# Designing a minibinder for a Porphyromonas ASCH domain-containing protein

The binder covers a surface of helices, strands and loops on an ASCH domain-containing protein from Porphyromonas, where hydrophobic side chains lie among many acidic ones. The starting design is a 65-residue minibinder with three helices.

Target sequence: MKITYNGKEHEAYALVMKRENALEILNGTKRVEIRAFTEFYDRMFLDMDIVAKNERDPEHFESPMKKTYCAHFYTMNKKAPWYLDVSIDNIGIASLVEEDIKWLNETYDFHDFDNEWQQFVGKPDDEIPSFYYLGIEKVLQHEGL

Starting binder: MSKEVEIVKRYIETLKEEIKNSEGQMRKIKVVMLKLYSKVLRLYDASGGSVSIEELMKAVRSKSN

This is the structural model for those sequences.
């Protein structure tokens, strides 16, 4: 989708969020957003034409990760509507392995998964949960929070 | 076994080898691709082959806009 900030249009990921999490972004205590690997988020964050090309030509594998757009966080609650627009400076993939969880710790002060990776030590890669992360750079604008 | 199933199985094996030799975000992306294509095979097997690989891949490959 597109948002307008300072008279200019920007591409944005439209993402539903709980008010409480948006307030943490607004006050600076939440610096990263996590999204699961689902068909919805896969189509949102991956260029599926590149995914198909990589299947046909794996010798020239290219990253299918989409560009760092803004994010438009909003509620489905029409009785108390709000939105929060942020700039995103990083989008990527992490998994429940020590290296990635410690990196999220250090980079974003994100500790929700500190005790989740130990059960996957020694597991094959396809058995270790993975997720998208969006690094929040700054708040651009908001209403109704 | 159809030609499409063989192509997907071969790509899965290629991804497994590529993951061993990849680092950083590229490795993580290849792991996600492995999970996507493994899901396609599981759905194919669960259908008893009644839904084609092509139709399952179409659902996975649809653009988000």
């Amino acid at each position: 989708m597109k948002i307008t900030y300072n008279g200019k249009e920007h591409e944005a990921y439209a993402l539903v969020m709980k008010r409480e999490n948006a307030l943490e972004i607004l006050n600076g205590t939440k610096r990263v957003e996590i999204r699961a690997f689902t068909e919805f988020y896969d189509r949102m964050f991956l260029d599926m034409d590149i995914v198909a090309k990589n299947e046909r030509d794996p010798e020239h594998f290219e990253s299918p990760m989409k560009k760092t757009y803004c994010a438009h966080f909003y509620t489905m609650n029409k009785k108390a509507p709000w939105y929060l627009d942020v700039s995103i400076d990083n989008i990527g993939i992490a998994s429940l392995v020590e290296e990635d969880i410690k990196w999220l710790n250090e980079t974003y002060d994100f500790h929700d998964f500190d005790n989740e990776w130990q059960q996957f030590v020694g597991k094959p890669d396809d058995e270790i949960p993975s997720f998208y992360y969006l690094g929040i750079e700054k708040v651009l604008q908001h209403e109704g929070l | 076994m159809s030609k499409e199933v063989e192509i997907v199985k071969r790509y899965i094996e290629t991804l497994k080898e590529e993951i061993k030799n990849s680092e950083g975000q590229m490795r993580k992306i290849k792991v996600v691709m492995l999970k996507l294509y493994s899901k396609v095979l599981r759905l194919y097997d669960a259908s008893g082959g009644s839904v084609s690989i092509e139709e399952l891949m179409k659902a996975v490959r649809s653009k988000s806009n």

All structures and outcomes here are computed predictions, not measurements. Every change is made to the binder and judged against the incumbent, the best design so far.

## Trial 1: K28N

K28N makes predicted binding little different, so the starting design stays. On helix 2, the lysine forms a salt bridge with target D100 and a hydrogen bond with S95. Asparagine instead hydrogen-bonds to D100 and the I93 backbone, apparently an even exchange.

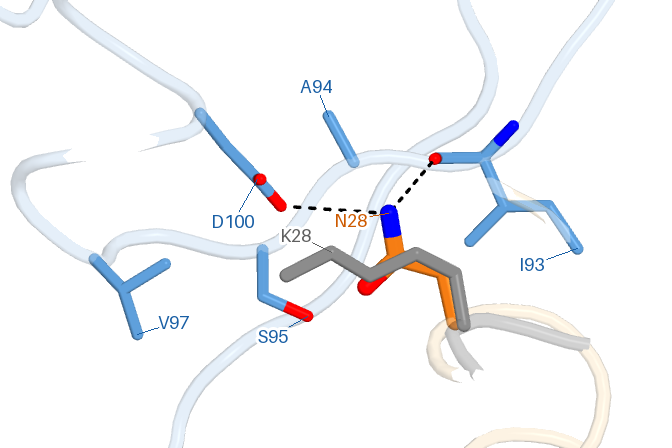
K28N, with the old side chain gray, the new one orange, and target I93, S95 and D100 blue. The close-ups each come from a single predicted structure, whose polar contacts are dashed; the text goes by what most predictions agree on, which may be fewer bonds.

## Trial 2: V31K

In the V31K variant, predicted recognition of the target is better, and it becomes the incumbent. The helix 2 valine rests against target D125, whereas lysine forms a salt bridge with E99. A positive charge plausibly suits this acidic area better. The binder also shifts, bringing its Y11 and L15 against target F61 and losing the salt bridge from its R27 to target D125.

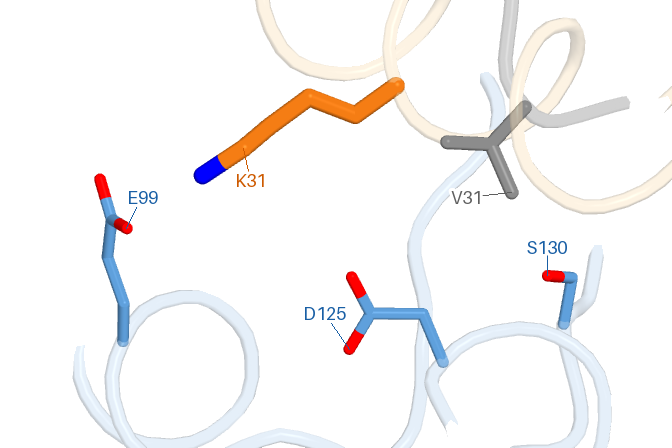
V31K with target E99, D125 and S130.

## Trial 3: R61Y

Modelled affinity after R61Y stands far below that of the incumbent. The helix 3 arginine touches target F37, shares a backbone hydrogen bond with E39 and pairs with D42. Tyrosine lies against E39, D42 and M48 without those polar bonds, which suggests that a neutral ring cannot replace the charge here.

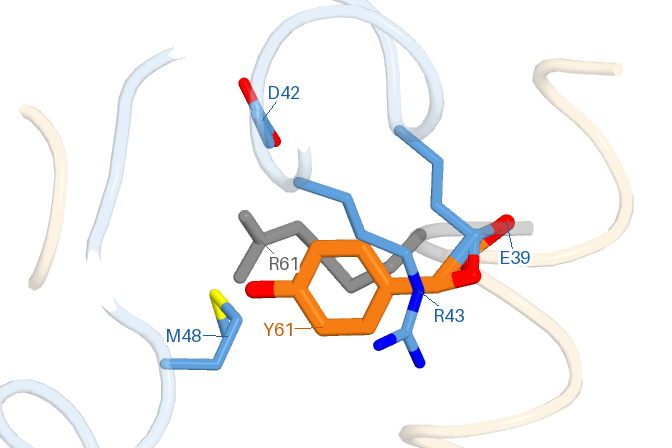
R61Y with target E39, D42, R43 and M48, the old binder laid onto the new pose.

## Trial 4: Q25Y

The bottom line on Q25Y is much poorer predicted binding. The helix 2 glutamine hydrogen-bonds to target N90 and the I91 backbone while lying against G92. The variant cannot be placed reliably, so its contacts are unknown. A slim polar side chain may fit this strand better than a ring.

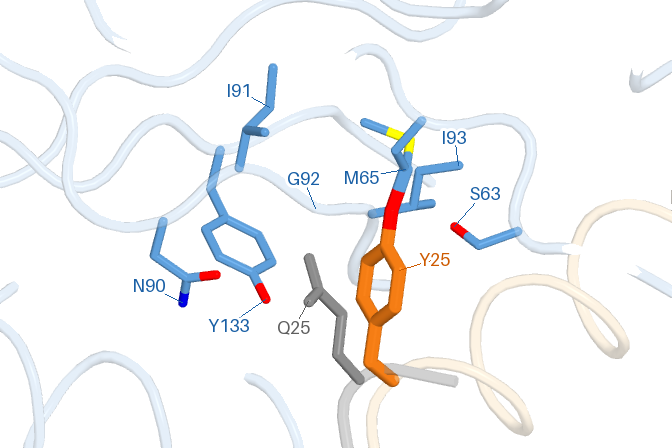
Q25Y with target N90, I91, G92 and I93.

## Trial 5: M26D

What M26D does to computed binding is leave it much as is, and the change is not kept. The helix 2 methionine lies against target F61 and S63, while aspartate only grazes S63. The methionine's contacts therefore seem dispensable.

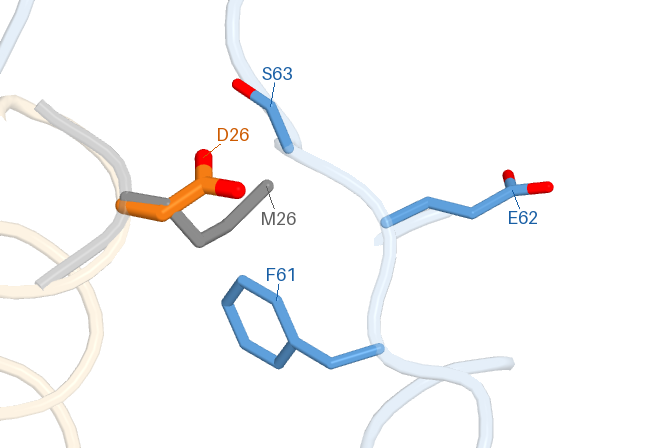
M26D with target F61, E62 and S63.

## Trial 6: K28N

K28N, now made alongside V31K, makes predicted binding far weaker. In the shifted pose, binder K28 lies against target D100 and W103; with asparagine, no dependable arrangement emerges. The same change is neutral in trial 1, so the new pose may rely on a long or positive side chain here.

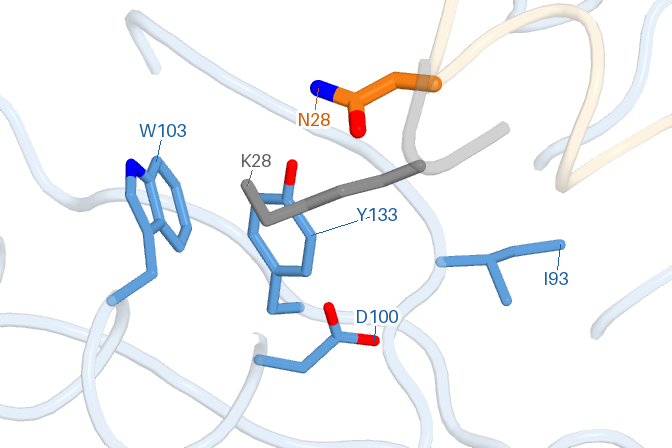
K28N with target I93, D100, W103 and Y133.

## Trial 7: R42L

In the R42L variant, modelled recognition of the target is poorer. The helix 2 arginine forms a salt bridge with D126 in a target loop. Leucine finds no lasting partner, and the binder shifts, losing helix 1 contacts with target P58, E59 and F61. The charge pair probably helps hold the pose.

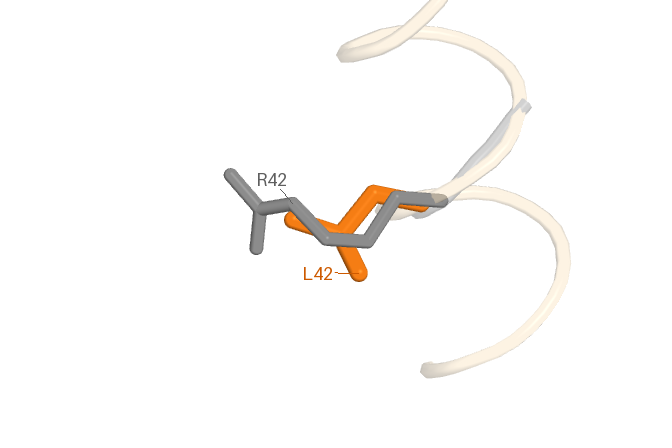
R42L, with the old binder laid onto the new pose and no target residue near enough to draw.

## Trial 8: R10S

Predicted affinity after R10S stands far below that of the incumbent. The helix 1 arginine leans on target P58, while serine makes no consistent contact. The pose moves, separating binder Y11 from target F61 and binder T14 from target E59. Arginine's reach may help seat helix 1 on this loop.

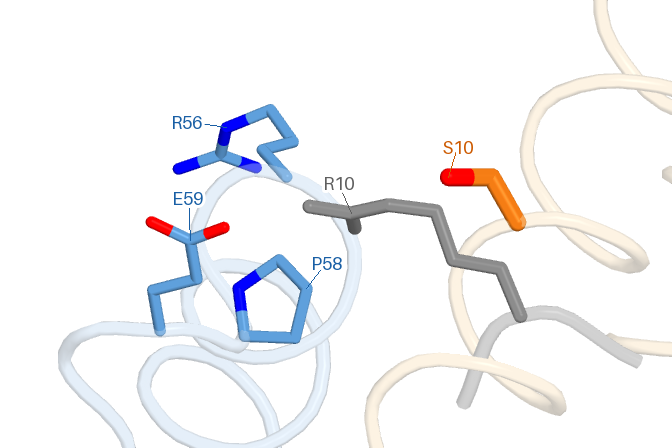
R10S with target R56, P58 and E59.

## Trial 9: T14Y

The bottom line on T14Y is poorer predicted binding. The helix 1 threonine touches target P58 and E59. Tyrosine keeps these contacts and adds a hydrogen bond to the P58 backbone, so the contacts do not explain the loss.

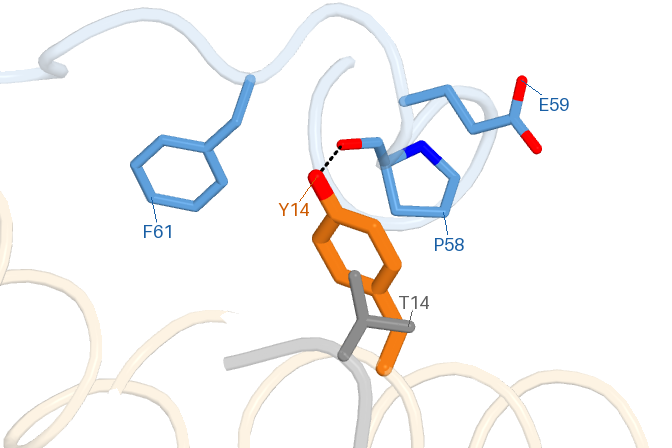
T14Y with target P58, E59 and F61.

## Trial 10: K30A

What K30A does to modelled binding is weaken it sharply. The helix 2 lysine lies against target F61, which alanine scarcely reaches. Lysine carries a long hydrocarbon stem beneath its charge, and that stem is probably what the aromatic ring benefits from.

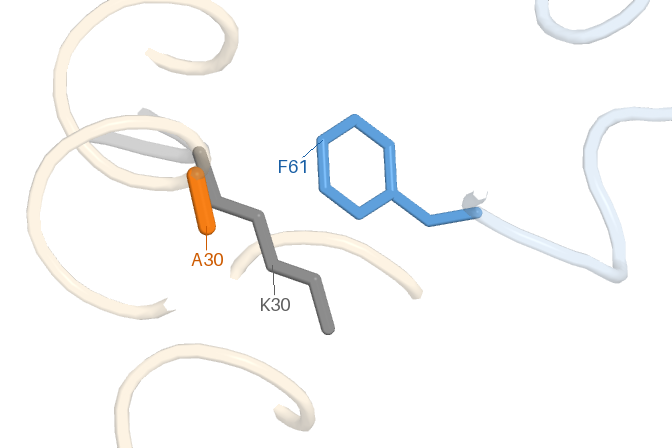
K30A with target F61.

## Trial 11: M33F

M33F makes predicted binding stronger and joins V31K in the incumbent. The helix 2 methionine only brushes target F61, P64 and I93, whereas phenylalanine settles against V51 and P64. The larger, more rigid side chain likely fills this hydrophobic patch more fully. Binder Q25 also gains a hydrogen bond to target Y133.

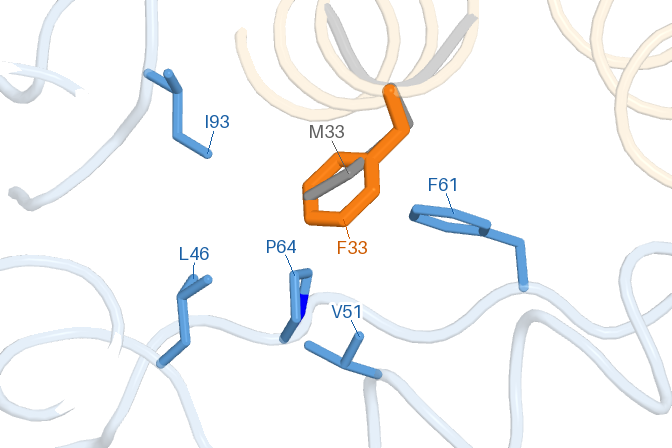
M33F with target V51, F61, P64 and I93.

## Trial 12: L34F

In the L34F variant, computed recognition of the target is about the same, and the incumbent stays. The helix 2 leucine has no persistent target contact, and phenylalanine merely skims D125. Extra hydrophobic bulk seems to offer little beside a carboxylate.

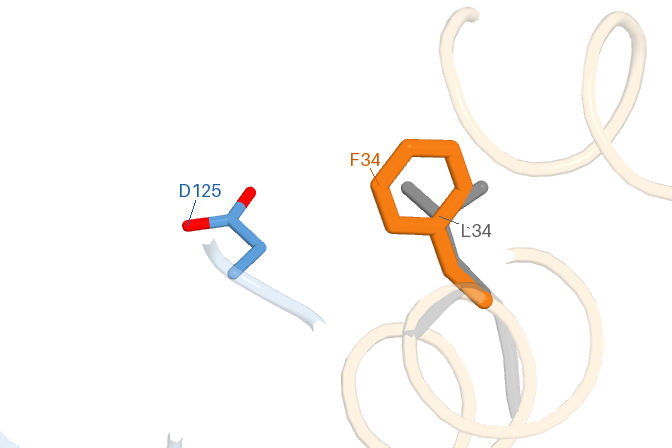
L34F with target D125.

## Trial 13: K28R+V32A+K35F

Predicted affinity after K28R+V32A+K35F stands above that of the incumbent, and all three helix 2 changes are carried forward. R28 keeps the lysine's contacts with target D100 and W103 and adds a hydrogen bond to Y133. A32 still touches target I93 but gives up F37 and S130. F35 trades hydrogen bonds with target S95, S130 and the I128 backbone for a seat against S95, V97, D125 and I128.

Binder R27 and K31 also gain salt bridges, to target E99 and D100 respectively. The smaller alanine may make room for its larger neighbours, but no single change can be credited.

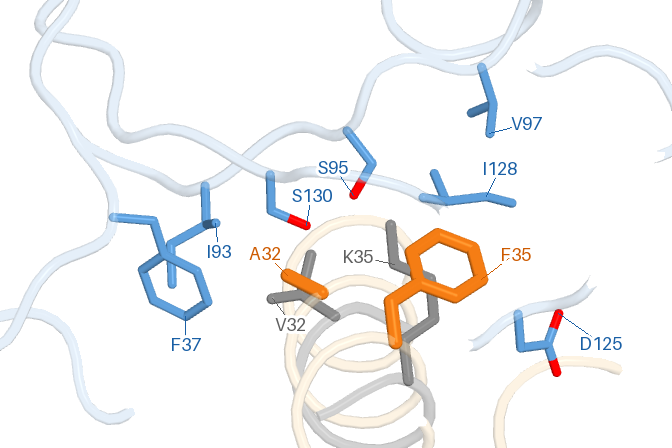
V32A+K35F with target F37, I93, S95, V97, D125 and I128.

## Trial 14: K30Q

The bottom line on K30Q is that predicted binding is essentially unaffected, so lysine stays. Glutamine rests on target F61 as lysine does. Together with K30A, this suggests that reach matters more than charge at this position.

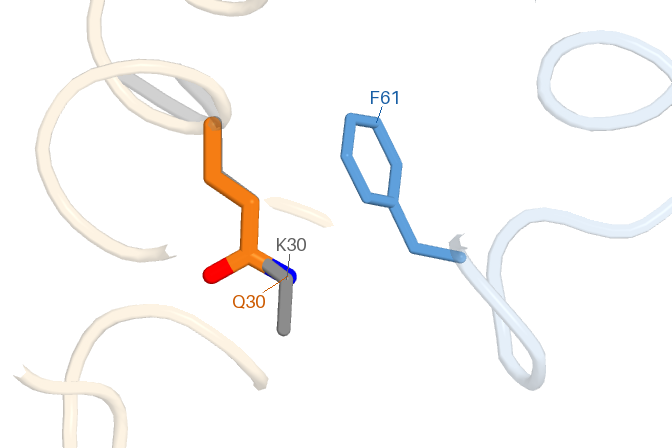
K30Q with target F61.

## Trial 15: Q25Y+K30Y+N65V

What Q25Y+K30Y+N65V does to expected binding is weaken it. Y25 keeps the hydrogen bond to the target's I91 backbone but loses the one to N90. Y30 still meets target F61, and V65, at the binder's tail, still meets P129. Binder I29 loses touch with target P64. Q25Y is a plausible cause given trial 4, though the changes are not separated here.

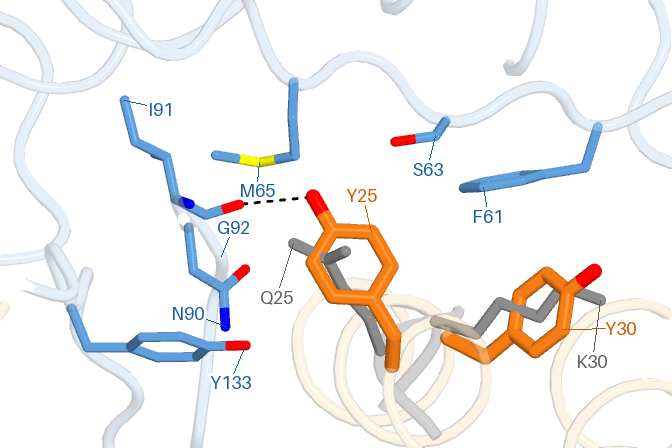
Q25Y+K30Y with target F61, N90, I91 and G92.

## Trial 16: T14K

T14K makes modelled binding little different, and threonine is retained. Lysine stays against target P58 and turns the contact with E59 into a salt bridge, while binder Y11 loses target F61. The gain and loss may cancel, or the new charge pair may simply be worth little.

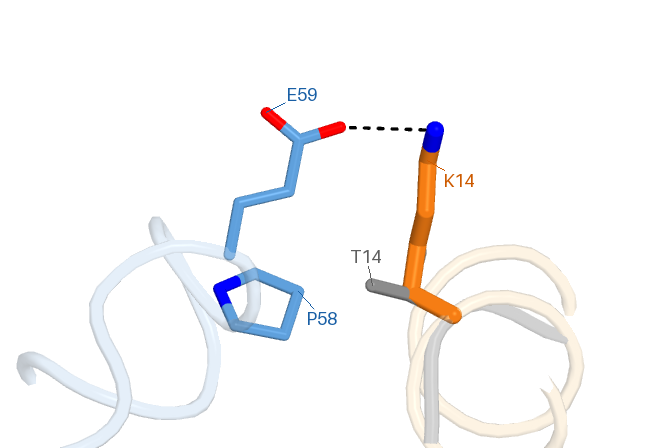
T14K with target P58 and E59.

## Trial 17: T14D+E18F+K31F

In the T14D+E18F+K31F variant, predicted recognition of the target is far poorer. On helix 1, D14 keeps target P58 but loses E59, and F18 lies against both, where glutamate hardly reaches them. On helix 2, F31 forfeits the salt bridges to target E99 and D100 and finds no stable replacement. Those lost bridges, and an acid placed near E59, are likely contributors, but their shares are unknown.

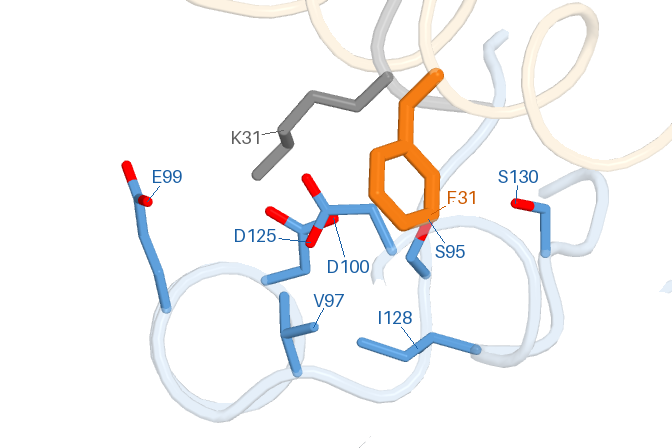
K31F with target V97, E99, D100 and D125.

## Trial 18: Y11R+L15I+K30F

Computed affinity after Y11R+L15I+K30F stands far below that of the incumbent. On helix 1, Y11 spreads across target N54, E55, P58 and F61; arginine keeps only E55 and P58, adding a hydrogen bond to the E55 backbone. I15 loses the leucine's contact with target F61, although F30 on helix 2 still meets that ring. Thinner coverage of F61 may explain the drop, but no change is isolated.

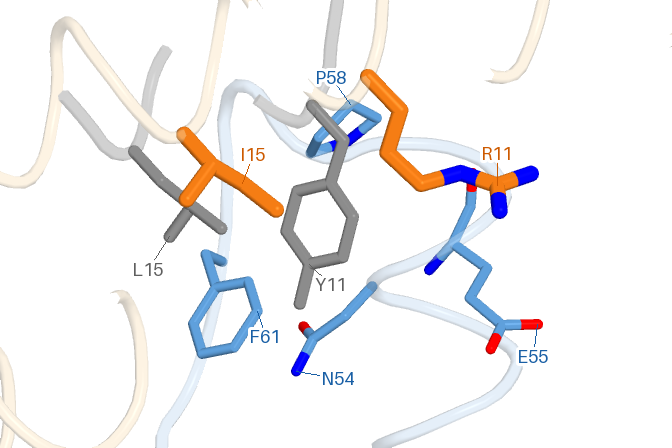
Y11R+L15I with target N54, E55, P58 and F61.

## The resulting design

The best design is the one from trial 13, carrying K28R+V31K+V32A+M33F+K35F. It is predicted to bind far better than the start, and its interface is modelled with confidence.

Final binder: MSKEVEIVKRYIETLKEEIKNSEGQMRRIKKAFLFLYSKVLRLYDASGGSVSIEELMKAVRSKSN

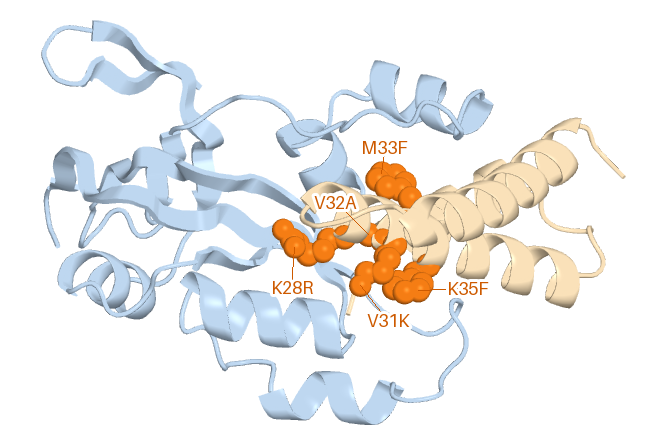
The whole final complex, with the target pale blue, the binder pale orange and side chains that differ from the start as orange spheres.

## What this target wants from a binder

The predictions favor long, positive side chains facing the target's acids: binder K31 at E99 and D100, R42 at D126, and R61 at D42. Once K31 is present, they also favor lysine or arginine at binder position 28, beside target D100 and W103.

Hydrophobic contact carries much of the rest. Binder F33 suits target V51 and P64, and A32 and F35, tested only together with R28, fit against I93, V97 and I128. Binder R10, Y11 and L15 cover the target stretch from N54 to F61, helped by a side chain at position 30 long enough to reach F61, such as lysine or glutamine. Binder Q25 supplies hydrogen bonds to the target strand at N90 and I91.

The predictions disfavor replacing the charges at binder positions 31, 42 and 61 with hydrophobic groups, cutting positions 10, 28 or 30 down to short side chains, and putting tyrosine at 14 or 25. Positions 26 and 34 tolerate the changes tried, but such tolerance is worth checking again whenever the pose shifts.